# Fitting a nanobody to a DUF424 family protein

A phenylalanine in a loop at the very end of the target chain is the landmark of this site, with a largely hydrophobic stretch of β-strands beside it. The target is a DUF424 family protein, or possibly one domain of it, from a Candidatus Lokiarchaeota archaeon, and the binder is a nanobody of 124 residues.

Target sequence: MKVYIKLHNKPSGQVIAVCDADLLGKVIKTKKLSINVSTGFYKGELISIEEAINILKNASNFNIIGSNIIAAVVRNKIIPDTAILKINNIPLAMKFII

Starting nanobody: QVQLVESGGGLVQAGDSLRVSCAGSGFFFGNSLTGWFRQAPGKEREFVASILGPGIIAYADSVRGRFTISRDNAESMMYLQMNSLKPEDTAVYYCAAARASTYDLSSPSNYAYWGQGTQVTVSS

Folding the sequences together gives this model.
Amino acid sequence: MKVYIKLHNKPSGQVIAVCDADLLGKVIKTKKLSINVSTGFYKGELISIEEAINILKNASNFNIIGSNIIAAVVRNKIIPDTAILKINNIPLAMKFII
Amino acid sequence: QVQLVESGGGLVQAGDSLRVSCAGSGFFFGNSLTGWFRQAPGKEREFVASILGPGIIAYADSVRGRFTISRDNAESMMYLQMNSLKPEDTAVYYCAAARASTYDLSSPSNYAYWGQGTQVTVSS
């Protein structure tokens, strides 16, 4: 299974954006919430979930979306399942400290 | 470090529109929780609107449909477009940012960084 990963290198630090490959470019919404899985934020390299996990386990700031990548980060204890937000049954998680 | 500076407040008539702005520095807006709060004299600071991450938006019920929050990550700017203003919208408007990720978008206790505020006054 493959995911897109993009590393945003900013003066304030690195942010890692990951999405399941089939979600790229989609808008996911409910009556209250929406998110655009925009190519500008998420479209980077296409890699395996295993490779993405190796990168994410050392990351301080990330934004991830999709059932496959979220299941993997929970299995690898990168985030607790209580830190998951679902929009129209699509799970996402964000981690940041500023 | 993290700094937030509001601008664009002023005196307007009921029914008018006004846009306030927040310039941020010291963090990446695209992976943050930032928002607008307001405080009228003698009242508690109240939630107005916020943006989490790449675009998860929440609004207070009192402003939904009238106010629009937006963000320009490249310019590190956040905006609040306020339409159909009412005298009860009169307040100091604050830009705020959360120190760490949370999905409770509206509690002021989750926001650690605050601007100086900009006064919005709506006369009848």
């Amino acid at each position: 299974m493959k995911v897109y990963i993009k590393l945003h290198n900013k003066p304030s630090g690195q942010v890692i954006a990951v999405c399941d490959a089939d979600l790229l470019g989609k808008v996911i919404k409910t009556k209250k919430l929406s998110i655009n899985v925009s190519t500008g934020f998420y479209k980077g390299e296409l890699i395996s979930i295993e490779e993405a996990i190796n990168i994410l386990k050392n990351a301080s700031n990330f934004n991830i979306i999709g059932s496959n990548i979220i299941a993997a980060v929970v299995r690898n204890k990168i985030i607790p399942d209580t830190a998951i937000l679902k929009i129209n049954n699509i799970p996402l998680a964000m981690k940041f400290i500023i | 470090q993290v700094q937030l500076v509001e601008s664009g407040g002023g005196l307007v008539q009921a029914g008018d529109s006004l846009r306030v702005s927040c310039a941020g520095s010291g963090f990446f807006f695209g992976n943050s929780l930032t928002g607008w709060f307001r405080q009228a004299p003698g009242k508690e600071r109240e939630f107005v609107a916020s943006i989490l991450g790449p675009g998860i938006i929440a609004y207070a019920d009192s402003v939904r449909g009238r106010f629009t929050i937006s963000r320009d990550n490249a310019e590190s700017m956040m905006y609040l477009q306020m339409n159909s203003l009412k005298p009860e919208d009169t307040a100091v408007y604050y830009c705020a940012a959360a120190r760490a990720s949370t999905y409770d978008l509206s509690s002021p206790s989750n926001y650690a960084y605050w601007g100086q505020g900009t006064q919005v006054t709506v006369s009848s």

All structures and effects here are computed, and none has been confirmed by experiment. Numbering runs sequentially along each chain and follows no antibody scheme.

The landmark is target F96. At the start, the binder's CDR1 reaches it through N31, while F27 and F28 touch target residues on the chain's end and neighbouring strands. CDR2 presents L52, P54 and I56 to the hydrophobic stretch, and CDR3 hydrogen-bonds to the target's backbone. Each mutant is compared with the baseline, the best design up to that point.

## 1. A100V

A100V, in CDR3, leaves predicted binding about unchanged. The alanine only grazes target F96 and I97, whereas the larger valine rests against I97. Elsewhere, binder I56 gains target L33 and binder L52 loses F96. The added hydrophobic contact brings no net benefit, so alanine stays.

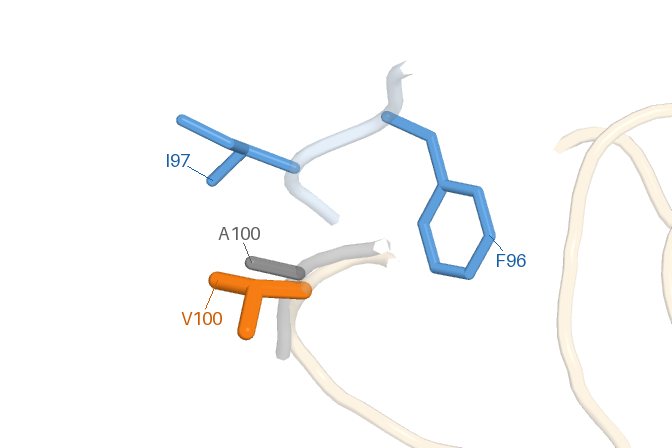
A100V beside target F96 and I97, with the old side chain in gray, the new one in orange and target residues in blue. Throughout, dashed lines are the polar contacts of just the one model drawn; a bond that most other predictions lack is treated as absent in the text.

## 2. F28E

With F28E in CDR1, the nanobody is predicted to bind more weakly. The phenylalanine lies against target K10, V15 and F41, and glutamate keeps only K10. A negative charge beside a lysine can be favorable, but here it apparently cannot replace a ring that covers nonpolar surface. F28 is retained.

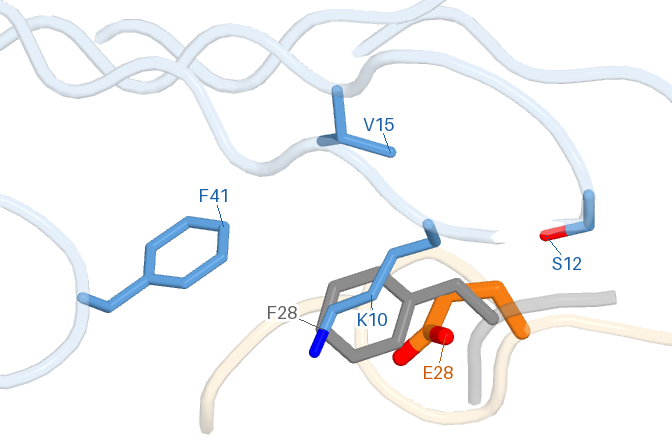
F28E with target K10, S12, V15 and F41.

## 3. P54W

The CDR2 substitution P54W ranks higher than the baseline. Proline touches target I35, F41 and N63. Tryptophan gives up F41 but keeps the others, extends to L92, A93 and M94, and hydrogen-bonds to Y42 and N63. Its broad ring system and polar NH seem well suited to a hydrophobic patch with polar groups at its edge.

The neighbours adjust too: binder N31 gains target M94, binder A98 gains F96 as L52 loses it, and binder I56 trades I87 and L92 for target L33. This mutant becomes the baseline.

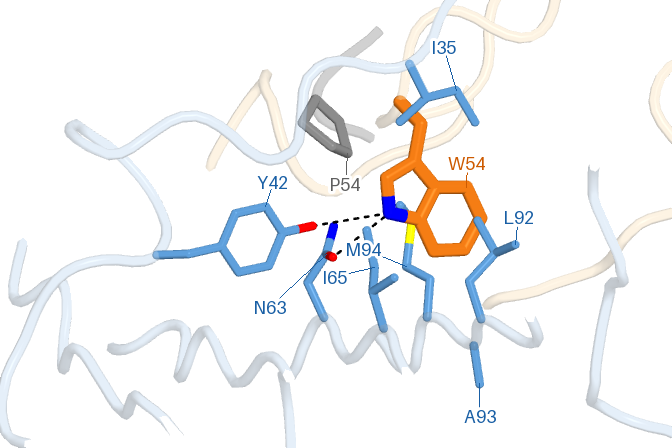
P54W among target I35, Y42, N63, I65, L92, A93 and M94.

## 4. L52W

L52W, in the same loop, is predicted to bind much worse. Leucine contacts target M94, and tryptophan adds L85 and F96. Binder W54 and I56 also gain contacts, but in CDR1, F28 loses target H8 and F41 while N31 loses M94. The bulky ring probably forces the loops into a poorer fit, showing that a residue can touch more of the target at a cost to the whole interface. L52 stays.

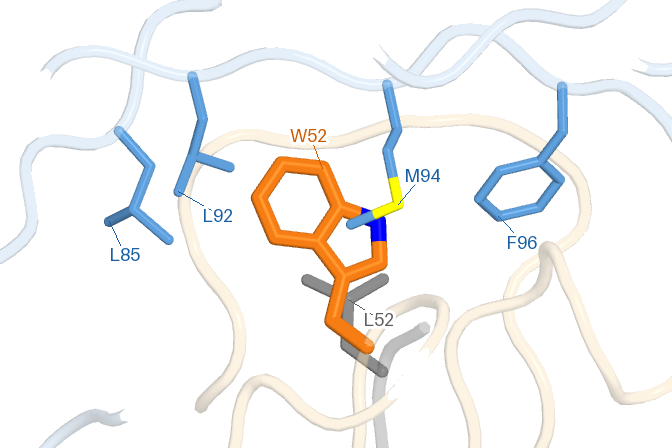
L52W with target L85, L92, M94 and F96.

## 5. Y113L

Y113L, at the end of CDR3, ranks lower. The tyrosine leans on the target's last residue, I98, and hydrogen-bonds to its backbone. Leucine has no polar side-chain group and hardly reaches I98, and binder F28 also loses target H8. These losses may contribute, although one substitution cannot separate them. The baseline keeps Y113.

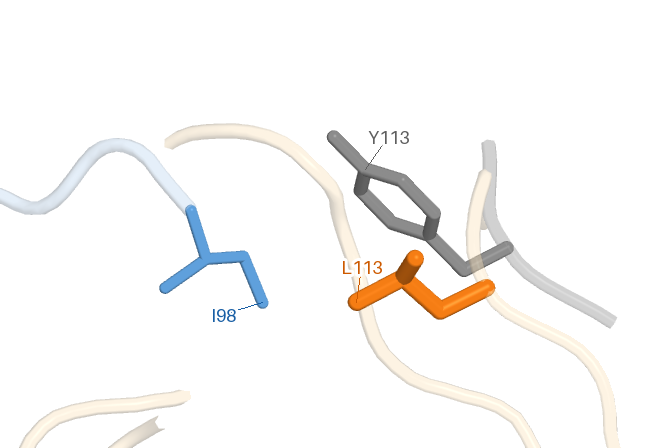
Y113L next to target I98.

## 6. L33N

Predicted binding is far weaker with L33N in the binder's CDR1. The leucine only brushes target F96, and asparagine actually makes fuller contact with it. Binder S101 gains a hydrogen bond to the backbone of target M94 but loses contact with K95, and binder L52 loses M94.

These shifts do not readily explain so large a drop. The leucine may support the surrounding loops, or a polar amide may be poorly satisfied beside an aromatic ring. The substitution is discarded.

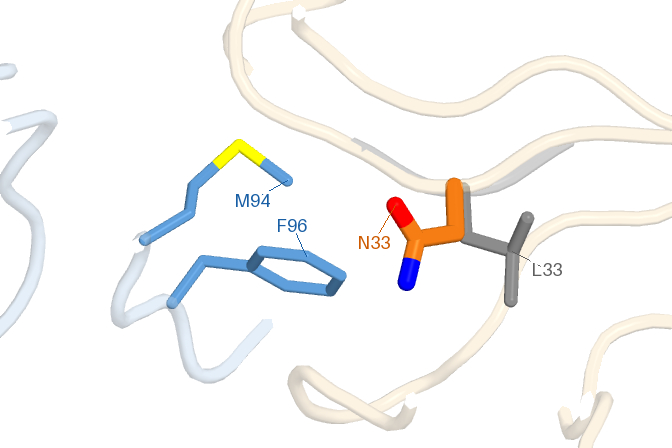
Binder L33N near target M94 and F96.

## 7. W54G

W54G ranks far below the baseline. The tryptophan's hydrophobic contacts and its hydrogen bonds to target Y42 and N63 disappear, leaving glycine with only glancing contact to N36, F41 and N63. Binder L52 and I56 pick up contacts, while N31, A98 and Y103 each give some up. Since both proline and glycine fare worse than tryptophan, filling this patch appears to matter, and W54 remains.

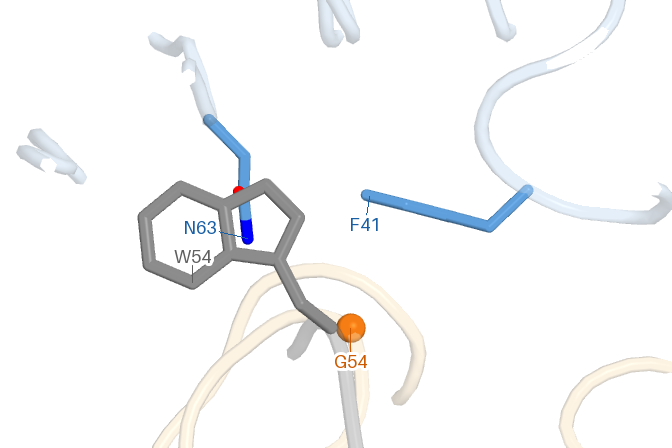
W54G with target F41 and N63, the old binder laid onto the new pose.

## 8. Y103F

The CDR3 mutant Y103F is predicted to bind worse. Phenylalanine preserves the ring's contacts with target A83 and L85, but the hydrogen bonds to the backbone of A83 and M94 are gone. Binder L52 also loses M94. The two side chains differ only by a hydroxyl, which suggests that this group helps anchor the ring to the target's main chain. Tyrosine is kept.

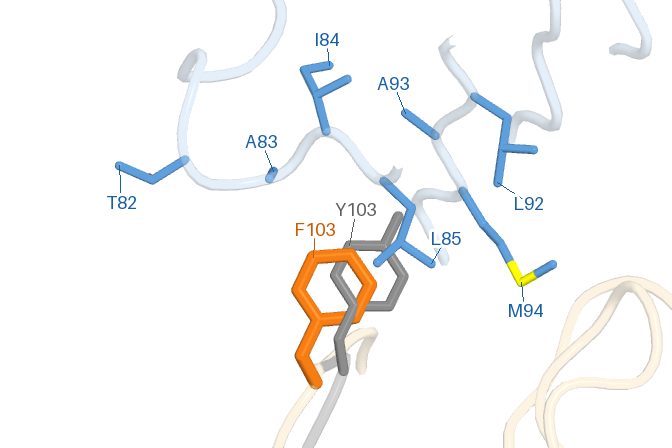
Y103F beside the target segments T82 to L85 and L92 to M94.

## 9. G53A

With G53A in CDR2, the design is predicted to bind more tightly. Glycine skims target M94, and alanine only skims M94 and N63. Binder N31 even loses its contact with M94, and binder Y103 loses its hydrogen bond to that residue's backbone.

The contacts therefore do not explain the gain. Alanine allows fewer backbone conformations than glycine, so it may steady the loop next to W54. G53A joins P54W in the baseline.

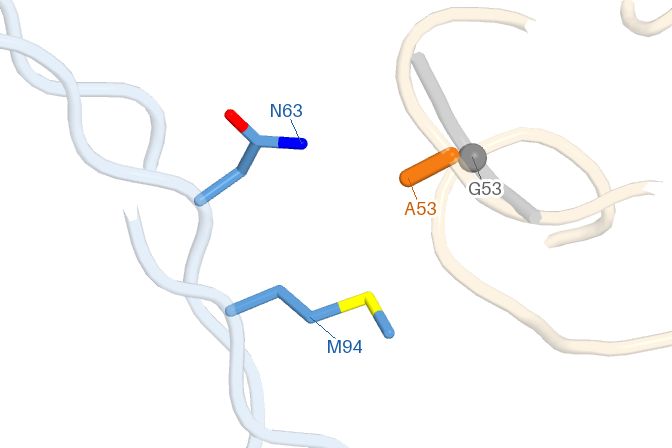
G53A near target N63 and M94.

## 10. Y113K

Y113K ranks about level with the baseline. Like leucine earlier, lysine loses the hydrogen bond to target I98 and makes only faint contact with it, so those losses alone cannot account for the leucine result. A positive charge might suit the nearby end of the target chain, though no salt bridge is seen and the baseline has changed between the two mutants. Y113 stays.

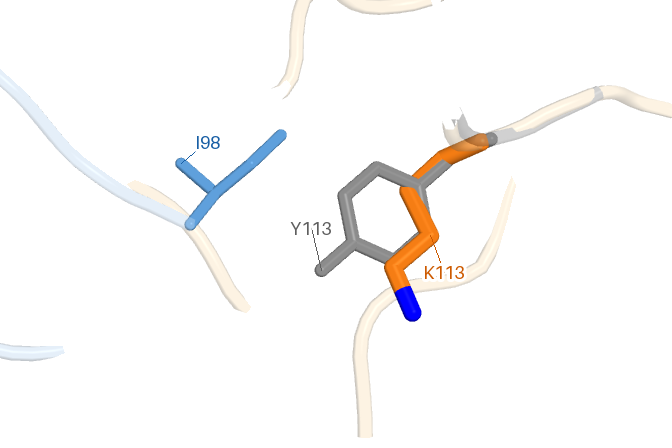
Y113K next to target I98.

## 11. S32R

S32R, in CDR1, is predicted to bind much more weakly. Serine has only marginal contact with target F96, while arginine lies along F96 and I98 and hydrogen-bonds to N61. No lost contact accounts for the result. One possibility is that a long, charged side chain crowds this mostly nonpolar corner and pays heavily for leaving water. Serine is retained.

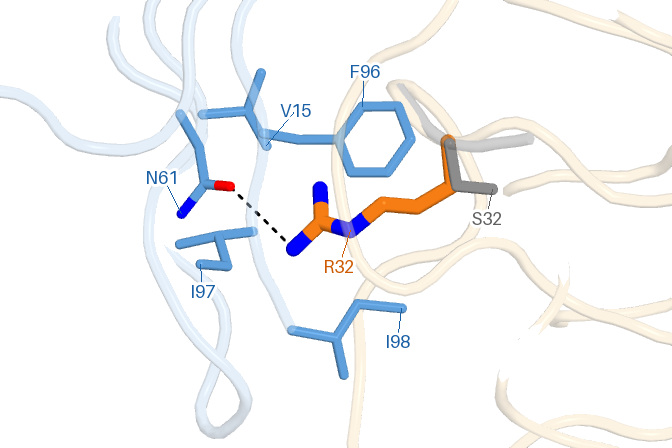
S32R with target V15, N61, F96, I97 and I98.

## 12. Y103I

Y103I ranks lower than the baseline. Isoleucine still touches target A83, but it loses L85 and the hydrogen bond to the A83 backbone. New contacts from binder N31 and A53 to target M94 do not make up the difference. Together with Y103F, this suggests that hydrophobicity alone is insufficient where a hydroxyl can reach the main chain. Y103 stays.

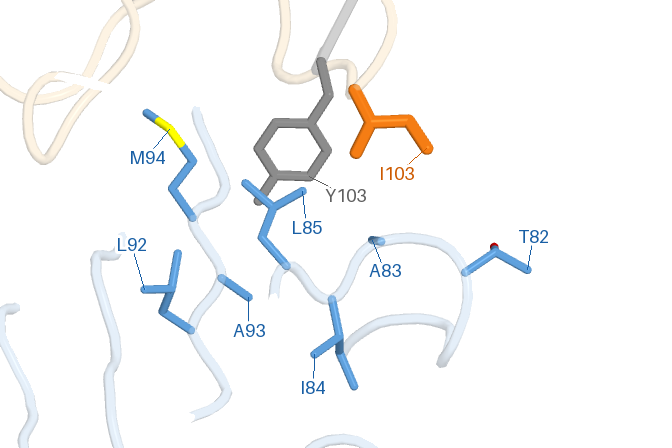
Y103I beside target T82, A83, I84, L85, L92, A93 and M94.

## 13. L52K

The nanobody is predicted to bind far worse with L52K. Lysine keeps the leucine's contact with target M94, and binder A53 gains one there. However, binder Y103 comes away from A83, hydrogen bond included, and binder I56 loses target L33. A charge is probably unwelcome on this hydrophobic surface. As with tryptophan, the losses appear at other positions, which points to leucine fitting well among its neighbours. It is kept.

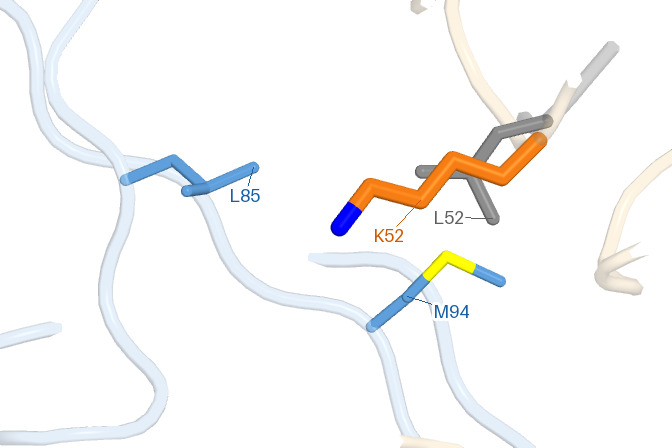
L52K with target L85 and M94.

## 14. F27P

F27P, in CDR1, ranks much lower. Both side chains touch target I98. In the mutant, binder V2 also reaches I98 and the backbone of binder G26 hydrogen-bonds to target S12, while binder F28 loses H8. The contacts say little about why the drop is large. Proline restricts the backbone and removes an aromatic ring, and either change could reshape the loop. F27 remains.

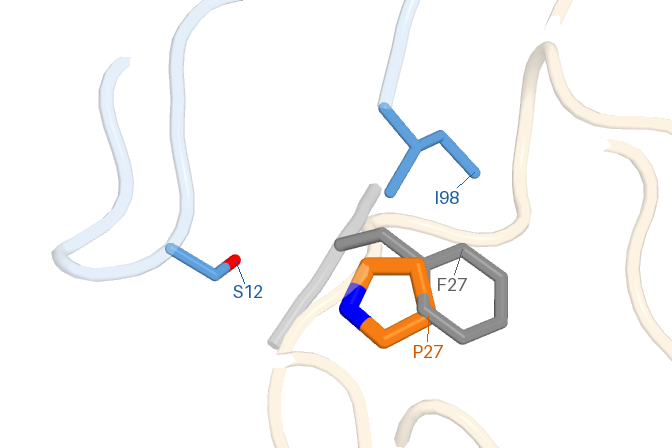
F27P near target S12 and I98.

## 15. S101T

Predicted binding hardly changes with S101T in CDR3. Threonine keeps the serine's hydrogen bonds to the backbone of target F96 and its contacts with M94 and F96, losing only K95. Binder A53 gains contact with M94, and binder Y103 regains its bond to the M94 backbone. The shared hydroxyl probably lets either residue do the same job, and the baseline keeps serine.

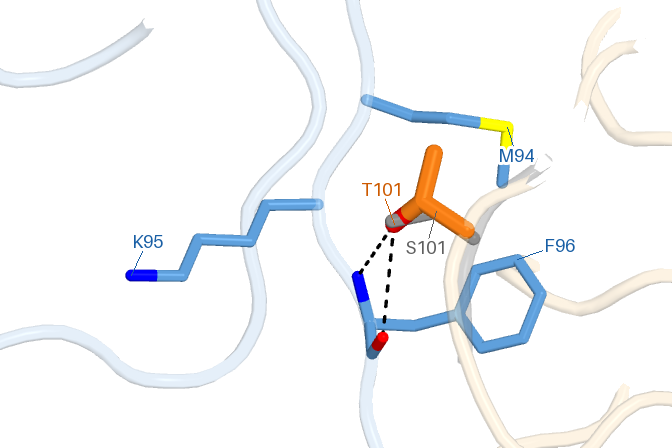
S101T along target M94, K95 and F96.

## 16. G55Q

G55Q, in CDR2, is predicted to bind more weakly. Glycine lightly touches target L33, while glutamine finds no lasting partner on the target. Binder A53 and Y103 make the same gains at M94 as in the S101T mutant, so contacts offer little explanation. The loop may need a backbone conformation that glycine adopts more easily. The substitution is not carried forward.

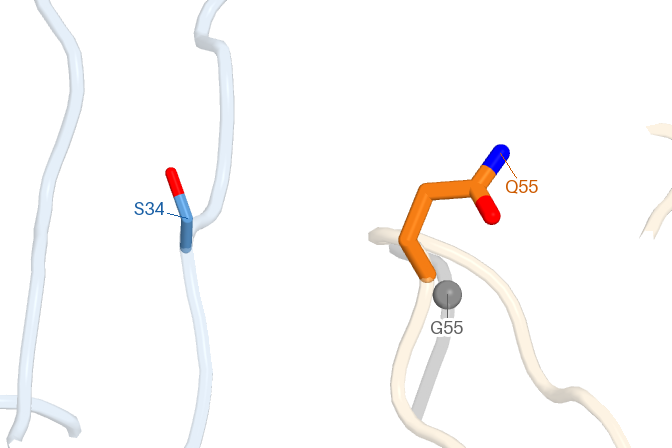
G55Q near target S34.

## What this target asks of a binder

The best design is G53A/P54W. It is predicted to bind far better than the starting nanobody, and its modelled interface is a confident one.

Final nanobody: QVQLVESGGGLVQAGDSLRVSCAGSGFFFGNSLTGWFRQAPGKEREFVASILAWGIIAYADSVRGRFTISRDNAESMMYLQMNSLKPEDTAVYYCAAARASTYDLSSPSNYAYWGQGTQVTVSS

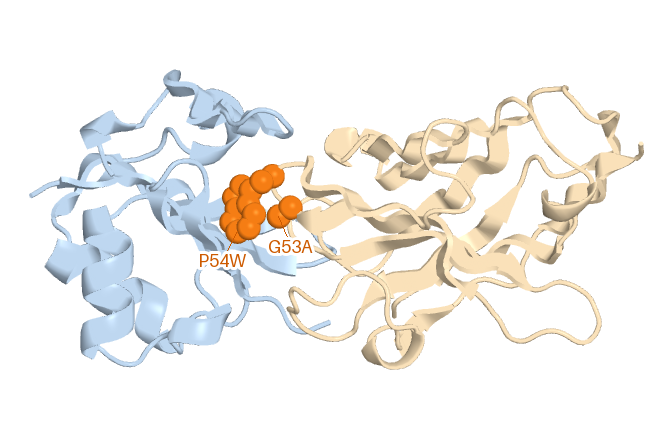
The final complex, with the target in pale blue, the binder in pale orange and the side chains that differ from the start as orange spheres.

In CDR2, the predictions favor tryptophan at 54, covering target I35 and L92 to M94 while hydrogen-bonding to Y42 and N63. Around it they favor a medium-sized hydrophobic leucine at 52, alanine at 53 and glycine at 55. In CDR1, they favor aromatic rings at 27 and 28, against target I98 and the V15 and F41 patch respectively, with a small serine at 32 and leucine at 33.

In CDR3, the favored side chains carry hydroxyls that can reach the target's backbone: serine or threonine at 101 for F96, and tyrosine at 103 for A83. Binder R99 adds a main-chain bond to I98. Position 100 accepts alanine or valine, and 113 accepts tyrosine or lysine but does less well with leucine.

The predictions argue against the charged residues tried at 28, 32 and 52, extra bulk at 52, asparagine at 33, proline at 27 and stripping the side chain from 54. On this target, extra contacts alone are a poor guide to predicted binding, so each substitution is best judged by how the whole interface responds.